# Substitutions in a nanobody against a Bacteroidaceae Fic family protein

The site on this Fic family protein from Bacteroidaceae mixes hydrophobic side chains with acids and lysines, across helices and loops. A binder must cover the greasy patches without stranding the neighboring charges away from water.

Target sequence, possibly a single domain: MKDSYTPSHTPSDDDFTSSHDEIQNKSDIMTPQDKVFEFCKSPKSIVEIAEMLGVNDRRWVRKKYIAPFIGIKLQMTIPDEPNSQNQKYVSIEK

Starting nanobody: QVQLVESGGGLVQAEGSLRLSCLVSGDVSFFGIKGWYRQAPGKQREFVARIYFFDRLEYADSVRGRFTISKDNSKKTLYLQMGSLQPEDTAVYYCRLDLLRPYWGQGTQVTVSS

Computed backbone of the complex, before any changes:
Amino acid sequence: MKDSYTPSHTPSDDDFTSSHDEIQNKSDIMTPQDKVFEFCKSPKSIVEIAEMLGVNDRRWVRKKYIAPFIGIKLQMTIPDEPNSQNQKYVSIEK
Amino acid sequence: QVQLVESGGGLVQAEGSLRLSCLVSGDVSFFGIKGWYRQAPGKQREFVARIYFFDRLEYADSVRGRFTISKDNSKKTLYLQMGSLQPEDTAVYYCRLDLLRPYWGQGTQVTVSS
């Protein structure tokens, strides 16, 4: 009676692949990371980011889309307290 | 679960107006990128209008000045006000909500007669 969990599917990301195509490709080119970067142009909490992505698992969101990009595309507003409940993330310009 | 339901399509004469609505229902965030697309028979689905974060708006060149996208966050509803309609605007219109993955509505037919 072992249920093997088949995850509903690997997340497929929208690929940012074409810049010369017409308007329809623009709708499909923004990856989840691009959405996070655009959304965080003003400071956002993990709750807000997860809500924007429509994902309930905040730990997964942090692991997948936040932690790898700290210092690259994102910075913490409270870097000395990484686990602060008041922590927000903001995009690094340039 | 997440459902997008378009309404407001129909038959209209050239130079007429229509207002499309897209109700987003389910236990889901309405904070993703929101947009309208259309598909005429035998053609690829094409972008019409979009609301990015911070209410930045984008329109296809073919509809700029004639169509207006808007939203009501409290009703989780996206709108497309279409004015100065031409036969070339005839298509099935789809709403789209971009969360981690895109969600599409079933589409609503808009037919513009000359």

All structures and outcomes here are unverified predictions from a model, not measurements. Numbering is sequential along each chain, with no antibody scheme. Each mutant is built on and compared with the template, the best design so far. Substitutions are always in the binder, and target residues are labeled as such.

## Phe53 to Leu and Glu58 to His

Following these CDR2 substitutions, the target is predicted to be bound far worse than by the template. Phe53 lies against target Lys35, Glu38, Phe39 and Met52, while Glu58 has no lasting contact. The mutant has no reliable pose, perhaps because leucine cannot cover that patch as a flat ring does.

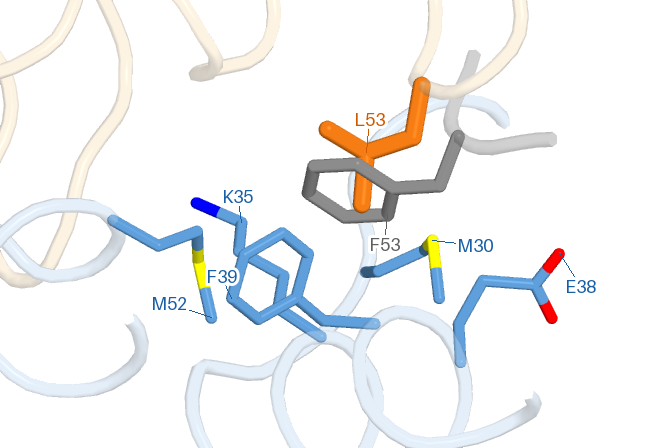
Phe53 to Leu near target Lys35, Glu38, Phe39 and Met52, with the old side chain gray, the new one orange and the target blue. Throughout, dashed lines are the polar contacts of just the one model drawn; the text follows the consensus of the predictions, so the two can differ.

## Phe31 to Lys and Gly32 to Ala

Once these CDR1 substitutions are made, the binder is expected to grip more tightly than the template does. Phe31 rests on target Glu51, whereas Lys31 finds no steady partner. Position 32 grazes target Met52 either way. The pose shifts, and Ser29 loses its hydrogen bond to the backbone of target Glu51. These contacts do not explain the gain, though lysine plausibly suits an acidic neighbor. This mutant becomes the template.

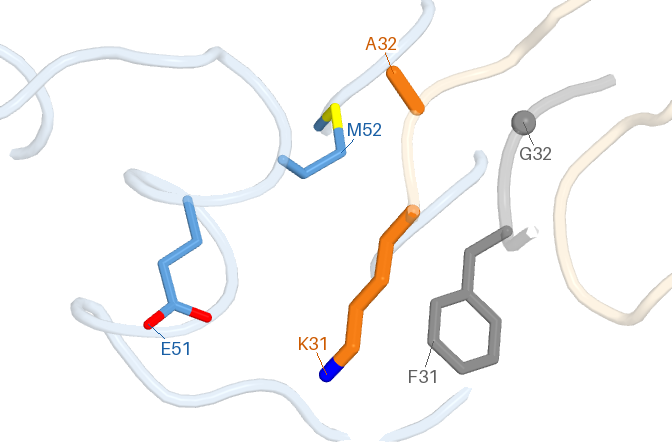
Phe31 to Lys and Gly32 to Ala, with target Glu51 and Met52.

## Arg50 to Ala and Arg56 to Tyr

The predicted effect of this CDR2 pair on binding is strongly detrimental. Both arginines touched the target in the starting design, but neither does so steadily in this template. Lost contacts therefore cannot explain why no convincing pose emerges.

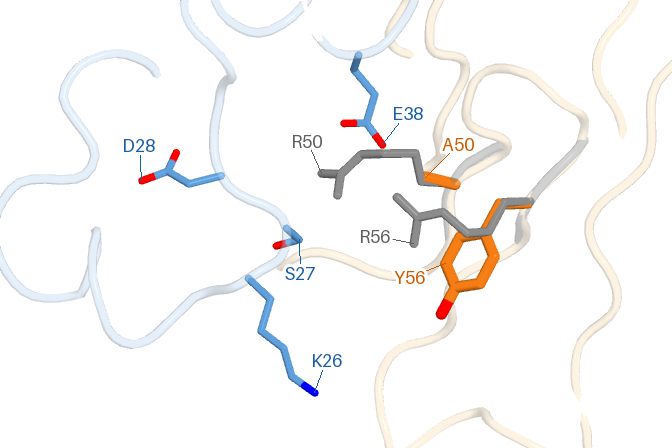
Arg50 to Ala and Arg56 to Tyr, overlaid on the template pose near target Ser27, Asp28 and Glu38.

## Arg56 to Lys and Asp98 to Thr

With these substitutions in CDR2 and CDR3, modelled binding is far worse, and the pose is uncertain. Lysine keeps the charge at position 56, but threonine cannot reproduce the salt bridge from Asp98 to target Lys35, which may be the greater loss.

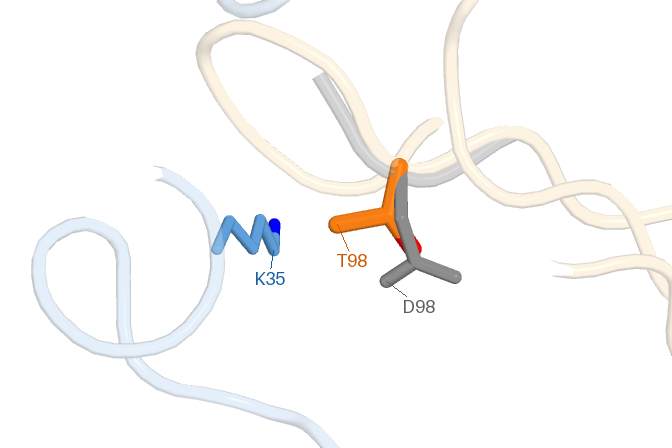
Asp98 to Thr, overlaid on the template pose beside target Lys35.

## Ala32 to Ser and Leu99 to Ala

Once CDR1 and CDR3 carry these substitutions, the expected grip is much looser, with no dependable pose. Ala32 only brushes target Met52. Leu99 leans on target Leu53 and hydrogen bonds through its backbone to target Lys35. Alanine can still offer that backbone, so the blame cannot simply be placed on position 99.

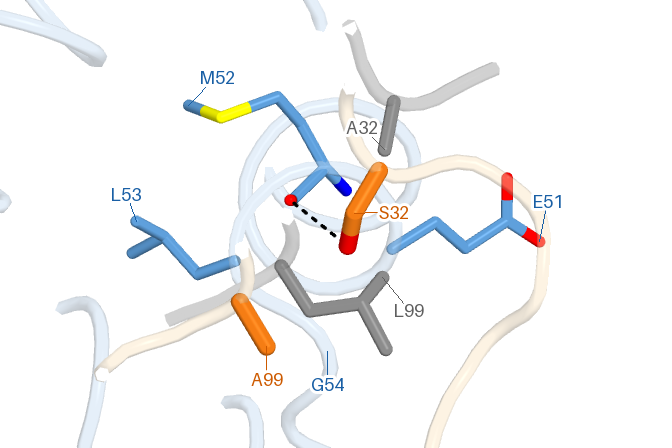
Ala32 to Ser and Leu99 to Ala, with target Met52, Leu53 and Gly54.

## Phe53 to Thr and Arg96 to Tyr

The computed effect of this pair is strongly detrimental, leaving the pose unresolved. Arg96 in CDR3 hardly reaches target Ile29 here. The likelier cause is in CDR2, where a small, polar threonine replaces the ring against target Phe39 and Met52.

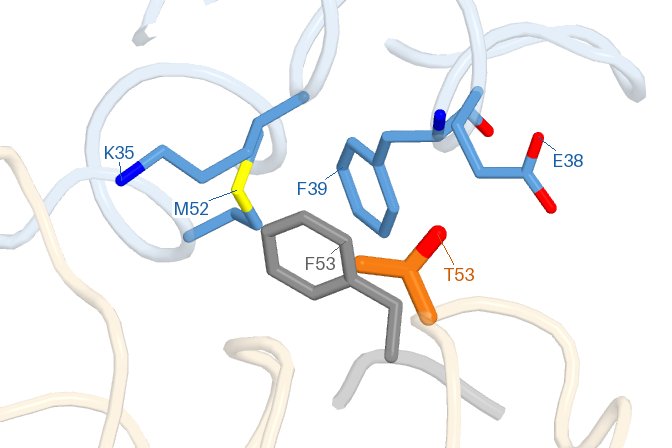
Phe53 to Thr, with target Lys35, Glu38, Phe39 and Met52.

## Asp98 to Gly and Leu100 to Phe

Following these CDR3 substitutions, the target is predicted to be bound far worse, with no credible pose. Leu100 nestles among target Pro32, Val55, Trp60 and Tyr65, and shares a backbone hydrogen bond with target Leu53. Phenylalanine may be too bulky there, while glycine removes the acid facing target Lys35.

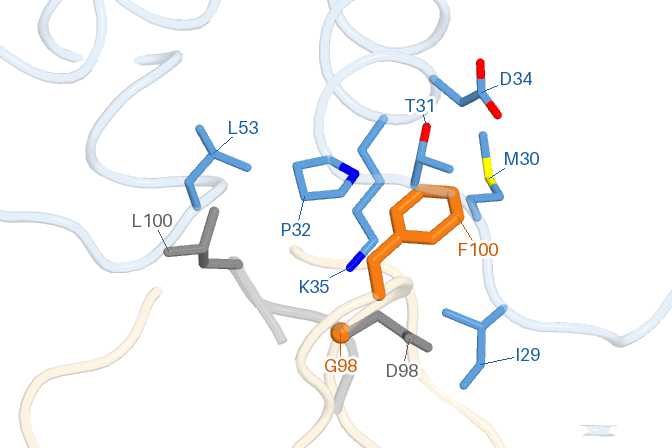
Asp98 to Gly and Leu100 to Phe, overlaid on the template pose near target Pro32, Lys35 and Leu53.

## Asp98 to His and Pro102 to Ala

Once these CDR3 substitutions are made, the binder is expected to hold far more loosely and has no settled pose. Histidine lacks the negative charge that pairs with target Lys35. Pro102 makes no steady contact, but its ring may restrain the loop.

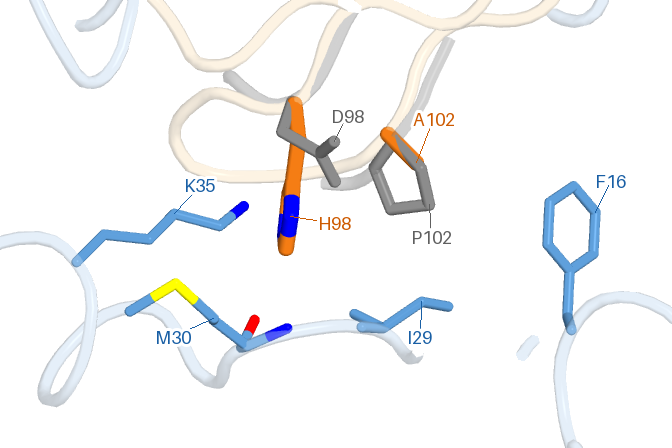
Asp98 to His and Pro102 to Ala, overlaid on the template pose near target Met30 and Lys35.

## Val28 to Ile and Arg101 to Leu

The predicted effect of this pair on binding is favorable. Position 28 in CDR1 stays clear of the target. In CDR3, Arg101 only skims target Tyr5, whereas Leu101 settles against target Pro11. That nonpolar contact may help, although the pose also shifts and Asp98 loses its salt bridge to target Lys35. Both substitutions enter the template.

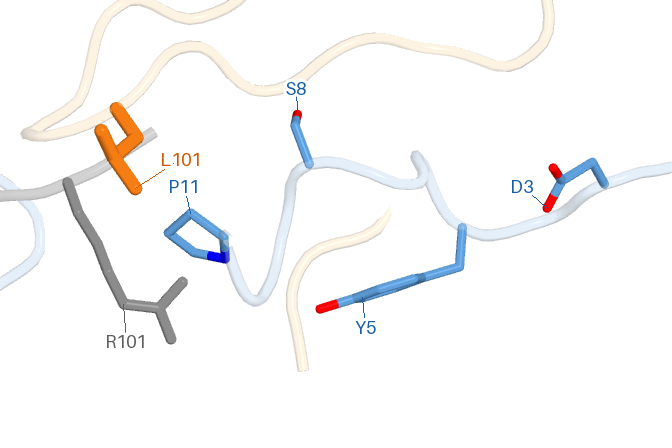
Arg101 to Leu, with target Tyr5 and Pro11.

## Phe30 to Leu and Pro102 to Asp

Following these substitutions in CDR1 and CDR3, predicted binding is far worse, with no reliable pose. Neither original residue steadily touches the target, so the contacts offer no explanation. Altered loop shape is one possibility.

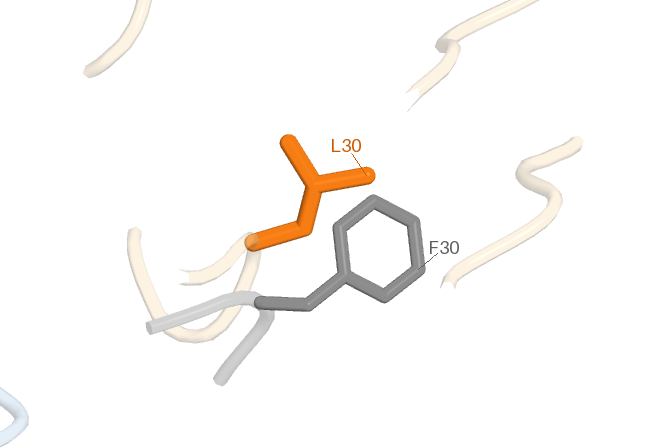
Phe30 to Leu, with no target residue close enough to draw.

## Leu101 to Asn and Tyr103 to Asn

With both asparagines in CDR3, the expected grip is much looser and the pose unclear. A polar amide is probably a poor replacement for leucine against target Pro11. Tyr103 has no lasting target contact, but could support the loop.

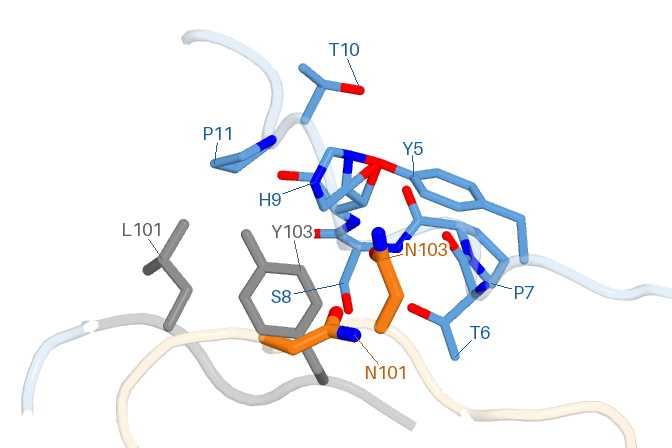
Leu101 to Asn and Tyr103 to Asn, overlaid on the template pose near target Tyr5 to Pro11.

## Phe53 to Ile and Leu99 to Val

The modelled effect of this pair is strongly detrimental, and no convincing pose remains. Phe53 covers its usual patch, and Leu99 touches target Leu53. Both replacements are hydrophobic, but smaller and branched close to the backbone, suggesting that greasiness alone is not enough.

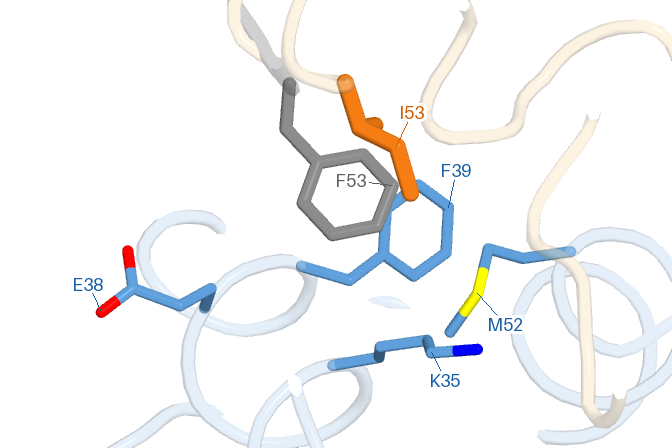
Phe53 to Ile, overlaid on the template pose near target Lys35, Glu38, Phe39 and Met52.

## Ser29 to Thr and Phe53 to Glu

Following these substitutions, the target is predicted to be bound far worse, in no well-defined pose. In this template, Ser29 of CDR1 again hydrogen bonds to the backbone of target Glu51. Threonine keeps a hydroxyl, so the stronger suspect is the new glutamate, an acid facing target Glu38 and a hydrophobic patch.

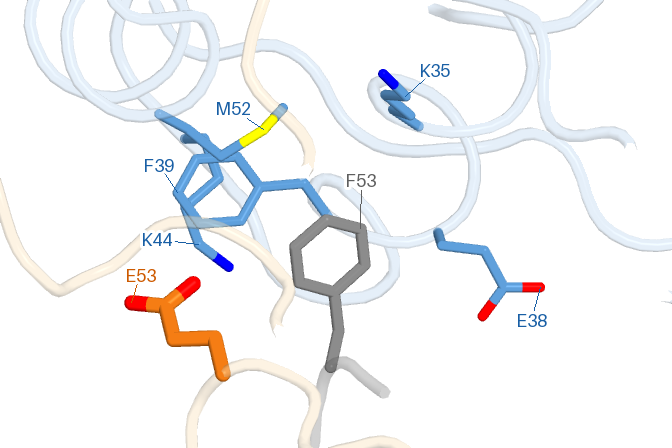
Phe53 to Glu, with target Lys35, Glu38, Phe39 and Met52.

## Lys31 to Arg and Pro102 to Asp

Once these substitutions are made, the computed grip is far looser, without a dependable pose. Lys31 now forms a salt bridge with target Glu51, which arginine could in principle keep. Proline's replacement recurs from other failed mutants, hinting that CDR3 relies on its rigidity.

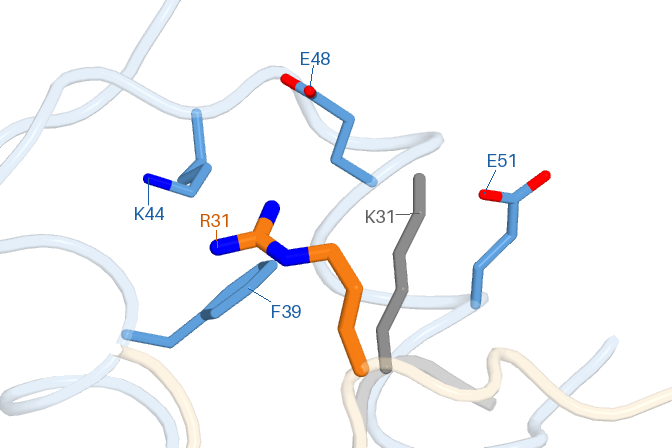
Lys31 to Arg, overlaid on the template pose near target Glu48 and Glu51.

## Lys31 to Phe and Lys34 to Thr

The predicted effect of this CDR1 pair is detrimental. The restored Phe31 gives up the salt bridge to target Glu51, and position 34 has no steady contact either way. In the shifted pose, Phe30 gains target Met52 and Leu99 gains target Gly54, while Ser29 slips off target Glu51 and Phe54 off target Ser42. The new packing apparently fails to repay the losses.

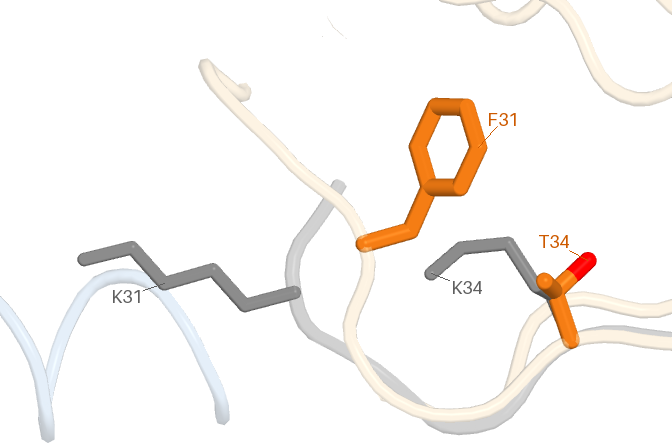
Lys31 to Phe and Lys34 to Thr, with the template overlaid on the new pose and no target residue close enough to draw.

## Arg50 to Gly and Leu99 to Ala

Following these substitutions in CDR2 and CDR3, the target is predicted to be bound better than by the template. Gly50 abandons the salt bridge that Arg50 makes with target Asp28 in this template. Ala99 loses the packing on target Leu53 but keeps its backbone hydrogen bond to target Lys35. The pose shifts and Asp98 regains its salt bridge to that lysine, so smaller side chains may let the binder seat differently. Leu99 to Ala fared badly alongside Ala32 to Ser, so context evidently matters. This mutant becomes the template.

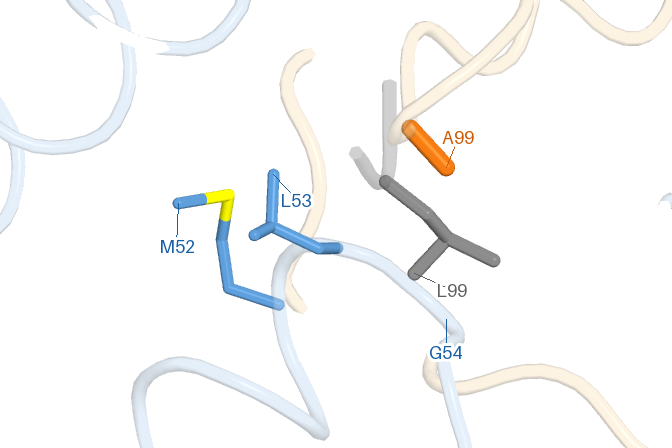
Leu99 to Ala, with target Met52, Leu53 and Gly54.

## Tyr52 to Asp and Arg96 to Thr

With these substitutions, the expected grip is far looser and the pose unresolved. Tyr52 in CDR2 only grazes target Ser27 and Met30, but Arg96 now pairs with target Asp28. Removing that positive charge while adding an acid probably suits this region poorly.

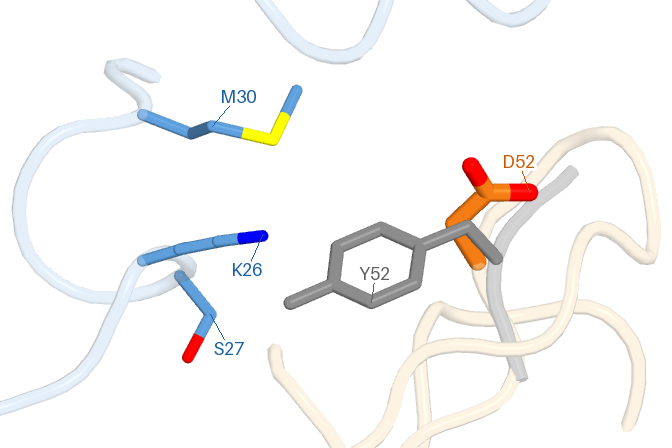
Tyr52 to Asp, overlaid on the template pose near target Ser27 and Met30.

## Asp98 to Gly and Leu100 to Lys

The computed effect of this CDR3 pair is strongly detrimental, with no credible pose. Glycine forfeits the salt bridge to target Lys35, and lysine brings a charge to the hydrophobic pocket around target Val55 and Trp60. Either could be responsible.

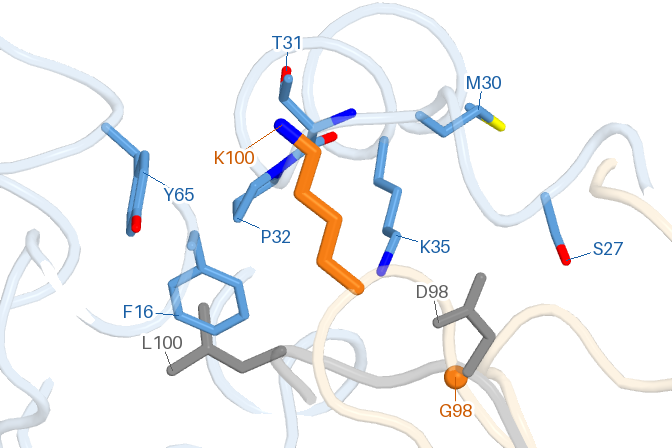
Asp98 to Gly and Leu100 to Lys, overlaid on the template pose near target Pro32, Lys35 and Tyr65.

## Tyr52 to Gly and Phe54 to Glu

Following these CDR2 substitutions, the target is predicted to be bound far worse. Gly52 loses tyrosine's light contacts, and Glu54 trades packing on target Lys41 and Ser42 for a salt bridge with target Lys44. As the pose shifts, Tyr37 gains a hydrogen bond to target Asp28, and Arg96 one to the backbone of target Ser27. These polar gains apparently cannot replace the two rings.

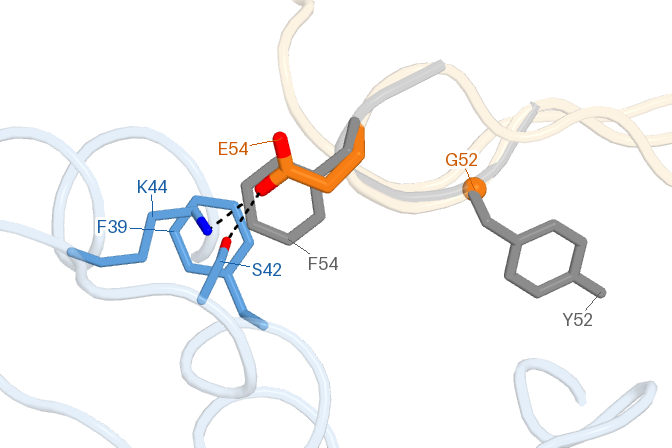
Tyr52 to Gly and Phe54 to Glu near target Ser42 and Lys44, with the template overlaid on the new pose.

## What this target wants

The best design is the template that gained Gly50 and Ala99, and it also carries Ile28, Lys31, Ala32 and Leu101. Its predicted binding is far better than the starting nanobody's, with moderate confidence in the interface.

Final sequence: QVQLVESGGGLVQAEGSLRLSCLVSGDISFKAIKGWYRQAPGKQREFVAGIYFFDRLEYADSVRGRFTISKDNSKKTLYLQMGSLQPEDTAVYYCRLDALLPYWGQGTQVTVSS

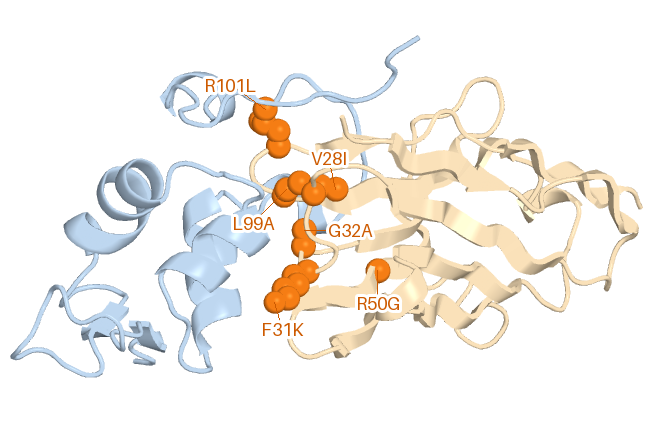
The final complex, with the target pale blue, the binder pale orange and the substituted side chains as orange spheres.

Because substitutions came in pairs, each position's role is an inference. The predictions favor an aromatic Phe53 against target Phe39 and Met52, Phe54 against target Lys41 and Ser42, and an aliphatic Leu100 in the pocket of target Pro32, Leu53, Val55, Trp60 and Tyr65. Around these, they favor complementary charges: Lys31 with target Glu51, Arg96 with target Asp28, and Asp98 with target Lys35. Position 99 can be small, since it bonds through its backbone. Ser29, Ile33 and the framework residues Tyr37 and Phe47 complete the interface.

The predictions argue against replacing the ring at 53, adding bulk or charge at 100, removing the acid at 98, or disturbing Pro102. They also caution against trading aromatic packing for a new salt bridge.